Designing a minibinder for an N-acetyltransferase domain-containing protein

The target is an N-acetyltransferase domain-containing protein, with this sequence: MSMMSIRAATPRDREAIRLVEEHAFGQQAEAGLVDALVTGGDAVVELVADEDGQVVGHILFSRLFVQNGGKSFPAVALAPLAVEPSFHGTGIGGALIREAHIRLKDAGETLAMVLGDPAYYGRFGYNHTRAENFESEYQGEALQALAWGEAPEAGKLVYASAFTALAA

The starting minibinder is: SEKRRKEEELERKQKELSDVLQEIARKHPGSPLPENAGFNEFYYYAILARAKNAGDQELIDRAEALYEETKRLFEEVRNM

Computed backbone of the complex, before any changes:
Amino acid sequence: MSMMSIRAATPRDREAIRLVEEHAFGQQAEAGLVDALVTGGDAVVELVADEDGQVVGHILFSRLFVQNGGKSFPAVALAPLAVEPSFHGTGIGGALIREAHIRLKDAGETLAMVLGDPAYYGRFGYNHTRAENFESEYQGEALQALAWGEAPEAGKLVYASAFTALAA
Amino acid sequence: SEKRRKEEELERKQKELSDVLQEIARKHPGSPLPENAGFNEFYYYAILARAKNAGDQELIDRAEALYEETKRLFEEVRNM
Repeated sequence: MSMMSIRAATPRDREAIRLVEEHAFGQQAEAGLVDALVTGGDAVVELVADEDGQVVGHILFSRLFVQNGGKSFPAVALAPLAVEPSFHGTGIGGALIREAHIRLKDAGETLAMVLGDPAYYGRFGYNHTRAENFESEYQGEALQALAWGEAPEAGKLVYASAFTALAA
Repeated sequence: SEKRRKEEELERKQKELSDVLQEIARKHPGSPLPENAGFNEFYYYAILARAKNAGDQELIDRAEALYEETKRLFEEVRNM
């Protein structure tokens, strides 16, 4: 019987994570971003979906800050989310998101950002209205937020440097 | 073969999308982004936001059409 579980990524998972990212996106940029975020110490929650010992899904939440006046508030950014194409439509992506949210809440995180398809991420509570007053060059309908507790509604979003110093 | 033809079509559309995203990035500067950011959700929306904030409707329309076509082709090839 096939066993599917969602668990924290380990150092032994690095090559498998790279493969699922490359398979899901058809290119190497996302795997490179993941490597840079992990190496830079910016990974807050990183999970894999494990099917009978094989990594078939991956999600990463990285450190992000909301700067408002002289204050800096820690938040997280969802990127990337990858599922092996042969496992699409099986609910793995949603399971990764929901489990990551549980772990983030348990760790005391209160604000998550995503830049992606609102029709998809809206299913998990993300919405643009919660993000509309953040200052970001990524501002627009695809910039979405989800809050689980007290968190700023405005300020400048500062993403981990890997997002802007790419693959150099 | 039909699969190889679709793979070549996908590659062409990925390059067209990348070219449009690079045009947006050059015309509407922002933070550095990868030169070969193909089908990538974060970078697509990040670069598209520059065009939207500038009101560059022509580039918005081209990027959105190519993104949707690339997604459709990607799923087709993966299912063949």

All structures and binding outcomes described here are computed predictions rather than measurements.

What happens with E41M in the binder's second helix and F74Y in its third?

Result: The mutant comes out far behind the starting design, our first reference, in the prediction. Originally, E41 hydrogen-bonds to the target's Y121 and D117 backbone, while F74 rests against target residues A24, F25 and G26. Methionine cannot reproduce glutamate's polar bonding, and tyrosine adds a hydroxyl to accommodate. Either could matter, but the mutant has no reliable pose to inspect.

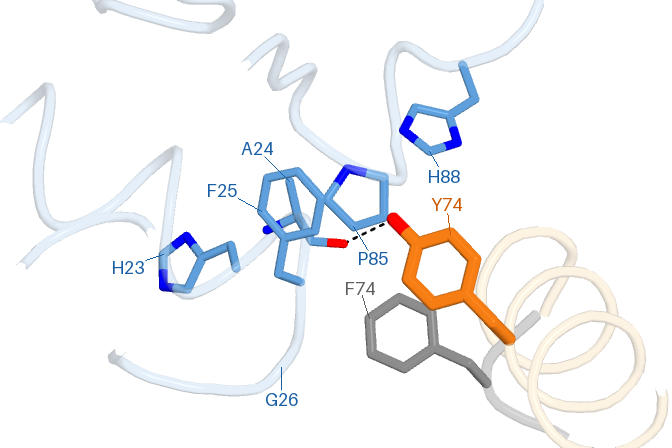
F74Y near target residues A24, F25 and G26, with the old side chain in gray, the new one in orange and the target's residues in blue. These views use one predicted model apiece and draw its polar contacts as dashes; the text follows the consensus of the predictions, so the two can differ.

What about F39L, in the loop before the second helix, with Y43W in that helix?

Result: This mutant is expected to be a stronger binder and becomes the reference. Y43 only grazes the target, whereas W43 packs against the target's L33 and F163 and hydrogen-bonds to the F163 backbone. Position 39 stays peripheral. The larger ring plausibly fills a greasy patch better, although the two mutations are not tested apart.

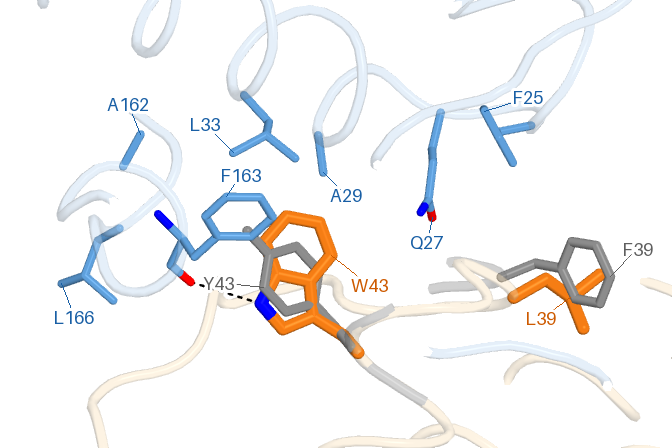
Y43W and F39L with target residues including Q27, L33 and F163.

How do L33Q in the loop and E75D in the third helix fare?

Result: The pair is predicted to be strongly deleterious. The binder's L33 brushes the target's L166, and Q33 brushes A167 instead. Shortening E75 removes a faint contact with the target's H88. Elsewhere, R50 loses its salt bridge to the target's E137, so the harm may be indirect.

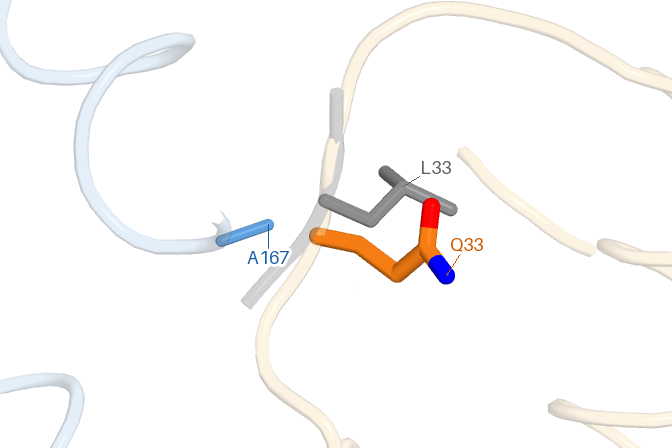
L33Q beside the target's A167.

What if the second helix takes F42M and Y45W?

Result: The prediction puts this mutant far behind. F42 sits among the target's L115, Y138, Y159 and F163, a hydrophobic cluster well suited to an aromatic ring; M42 packs only against the target's A79. W45 keeps the tyrosine's partners and adds the target's P118, but E41 loses its hydrogen bonds. Two neighboring anchors are disrupted, and we keep the reference.

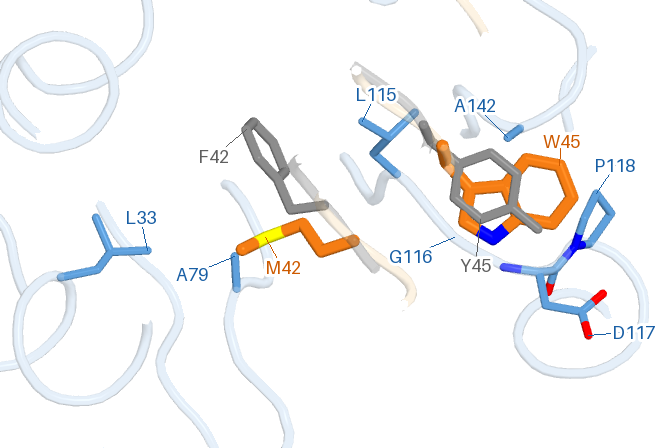
Y45W and F42M with target residues including A79, L115 and P118.

What comes of combining L39M with the helix mutations R50F and R78K?

Result: A much weaker binder is expected. M39 gains a backbone hydrogen bond to the target's Q27. F50 lies against the target's E137 and Y138 but has no charge for a salt bridge, and the shorter K78 largely gives up arginine's packing on the target's P85. Either loss might outweigh the gains.

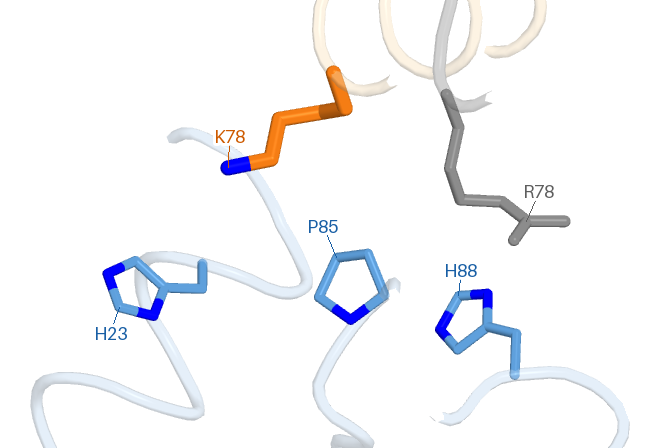
R78K near the target's H23, P85 and H88.

How does the design respond to L39Q and A46R?

Result: It falls far behind in the prediction. Q39 has no consistent partner. In the second helix, the small A46 fits against the target's Y138; R46 also reaches the target's L115, and the binder shifts. New loop contacts form, but E41 loses its bond to the target's Y121. A long, charged side chain probably suits this hydrophobic spot poorly.

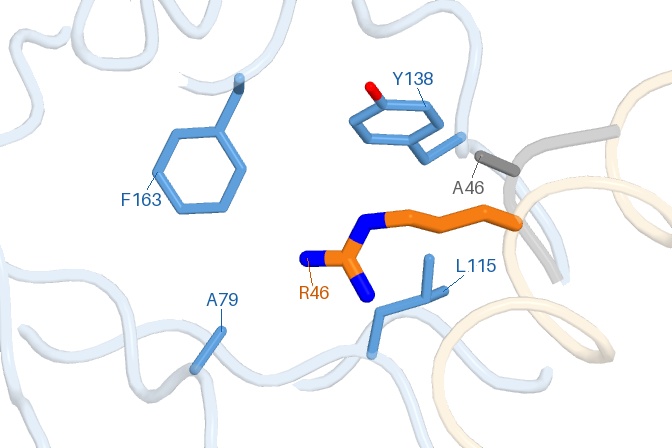
A46R with the target's A79, L115, Y138 and F163.

What does L39I do alone?

Result: It is predicted to be deleterious, so leucine stays. L39 only skims the target's Q27, while I39 packs against it and forms a backbone hydrogen bond. These added contacts do not explain the outcome.

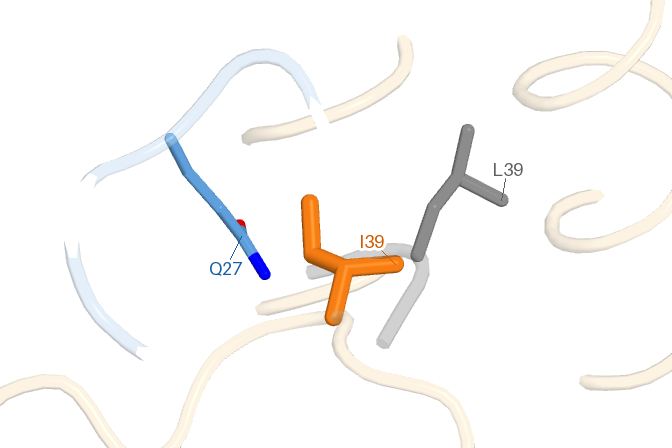
L39I beside the target's Q27.

What about the loop mutations S31V and N40G, with I60A in the third helix?

Result: The mutant comes out ahead in the prediction, and all three carry forward. V31 gives up serine's side-chain hydrogen bond to the target's E137, but keeps the backbone bond and packs against target residues E137, Y138 and T164. G40 loses asparagine's bond to the target's E30, while nearby G38 gains a backbone bond to the target's Q27. Position 60 makes no lasting contact either way. Better packing and a more pliable loop may both contribute.

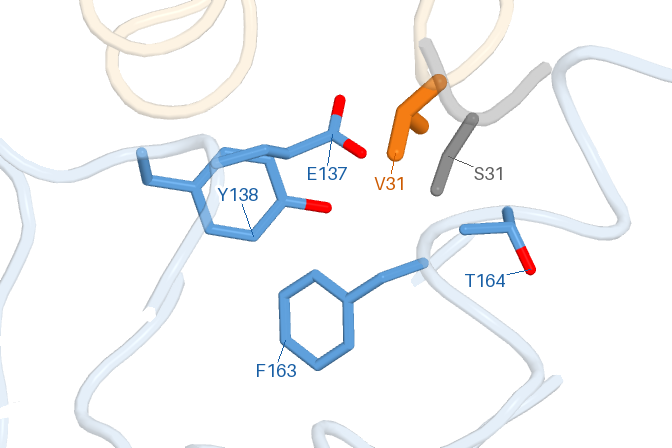
S31V with the target's E137, Y138, F163 and T164.

What happens when W43V changes the second helix?

Result: This mutant is expected to be a far weaker binder. In the current reference, W43 covers the target's A29, E30 and L33; valine holds on to none of them. Other contacts rearrange, with V31 leaving the target's Y138. This single mutation suggests that position 43 needs reach and bulk as well as hydrophobicity.

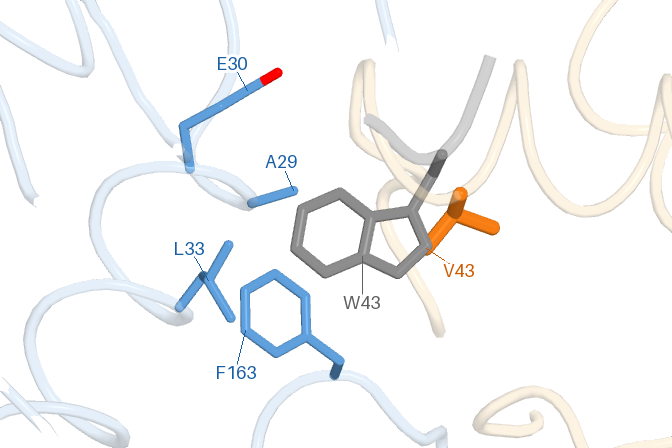
W43V with the target's A29, E30, L33 and F163.

How about Q14M in the first helix and E35K in the loop?

Result: The pair is predicted to be beneficial and joins the reference. Q14 grazes the target's G26, and M14 lightly touches both that residue and F25. Position 35 has no steady partner before or after. Methionine may suit this edge, or the charge reversal may help with an acidic target, but the contacts settle little.

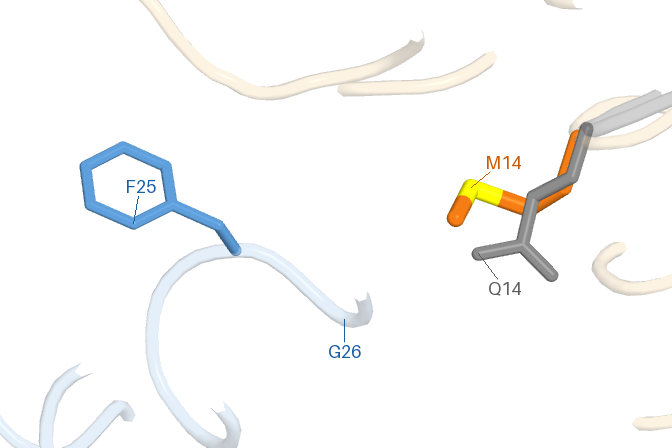
Q14M near the target's F25 and G26.

What do L39M, R50M and N53S do together?

Result: They come out behind in the prediction. L39 now has a backbone bond to the target's Q27, which M39 preserves. R50 is only loosely touching the target's E137 at this stage, as is M50. The clearest direct loss is in the second helix, where N53 hydrogen-bonds to the target's Q139 backbone and serine seems too short to do so. V31 also leaves the target's T164.

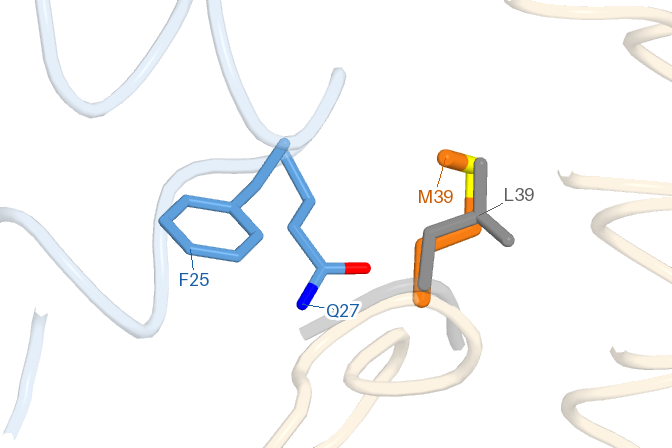
L39M near the target's F25 and Q27.

What follows from P29L in the loop, plus Y45R and N53F?

Result: A much weaker binder is predicted, with no trustworthy pose. The binder's P29 has no steady target contact, though it may shape the loop. Y45 lies across target residues L115, G116, D117 and A142, where arginine would replace a ring with a flexible, charged chain. F53 cannot supply asparagine's hydrogen bond. Any of these could be responsible.

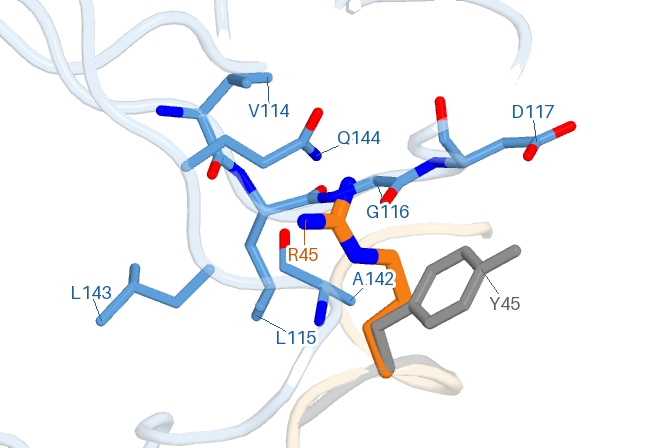
Y45R, laid onto the earlier design's pose, with target residues including L115, G116, D117 and A142.

How do the loop mutations P32I and L33P work with A46H?

Result: The combination is predicted to be highly deleterious. P32 packs against the target's T164 and A167, whereas I32 merely brushes A167, and P33 makes no stable contact. H46 touches the target's E137 as well as Y138. Moving a proline may distort the loop, and histidine, like arginine earlier, may be too large at 46.

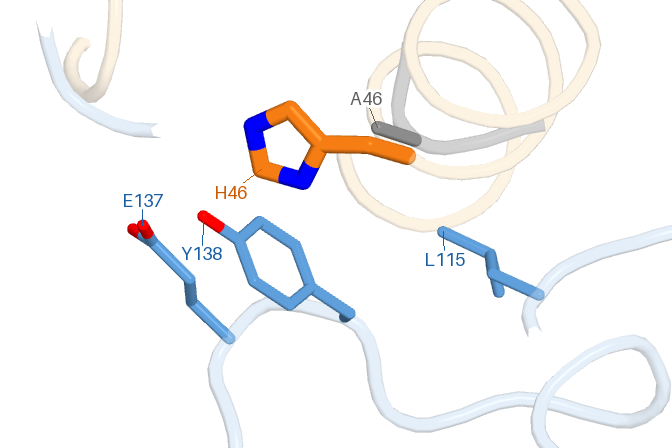
A46H with the target's L115, E137 and Y138.

What does the binder's L33V do by itself?

Result: This mutant is expected to be a stronger binder and becomes the reference. Leucine's faint contact with the target's A167 disappears, and valine adds none. The contacts offer no explanation, though an effect on loop shape is possible.

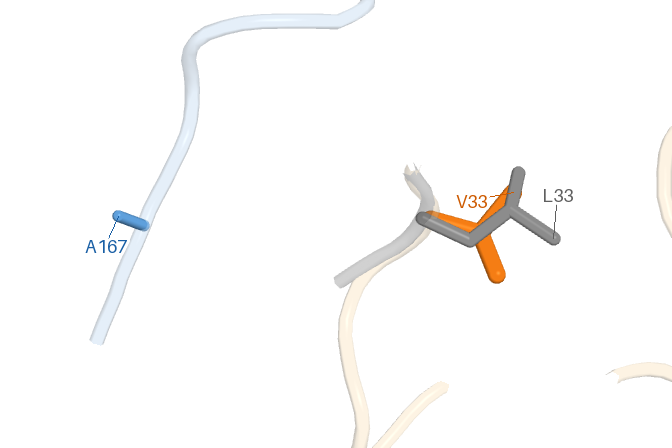
L33V near the target's A167.

And F42M on its own?

Result: The mutant lands far behind in the prediction. Of phenylalanine's four target partners, L115, Y138, Y159 and F163, methionine retains only F163. Elsewhere, L39 loses its bond to the target's Q27 and F74 leaves the target's F25. The ring appears to seat the wider interface. Its loss could also account for the earlier F42M and Y45W outcome, leaving Y45W unresolved.

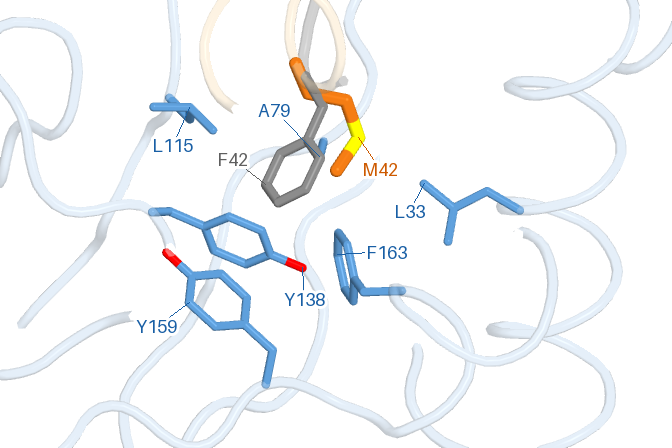
F42M with target residues including L115, Y138, Y159 and F163.

The best design overall carries Q14M, S31V, L33V, E35K, F39L, N40G, Y43W and I60A. It comes out far ahead of the start in the prediction, with a confidently modelled interface.

Its sequence is: SEKRRKEEELERKMKELSDVLQEIARKHPGVPVPKNAGLGEFWYYAILARAKNAGDQELADRAEALYEETKRLFEEVRNM

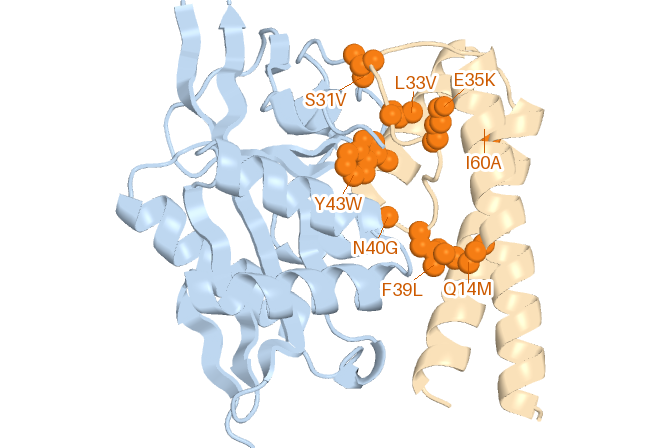
The final complex, with the target in pale blue, the binder in pale orange and side chains that differ from the start as orange spheres.

The predictions favor a binder built around an aromatic second helix. The clearest preferences are F42, in the target's L115, Y138, Y159 and F163 cluster, and W43, over target residues A29, E30, L33 and L166. Evidence from combined mutations also supports a ring at 45, a small residue at 46, and hydrogen bonding from E41 to the target's D117 backbone and Y121, and from N53 to its Q139 backbone.

Around that core, the favored loop packs V31 and P32 against the target's T164, bonds to its Q27 through the backbones of G38 and L39, and has valine at 33. On the other helices, M14 and F74 meet the target's G26 region, while E75 and R78 rest on its H88 and P85, though none is tested alone. The predictions argue against methionine at 42, valine at 43, isoleucine at 39 and, less certainly, bulky polar residues at 46. Extra contacts are no guarantee of a predicted gain, especially when existing anchors are disturbed.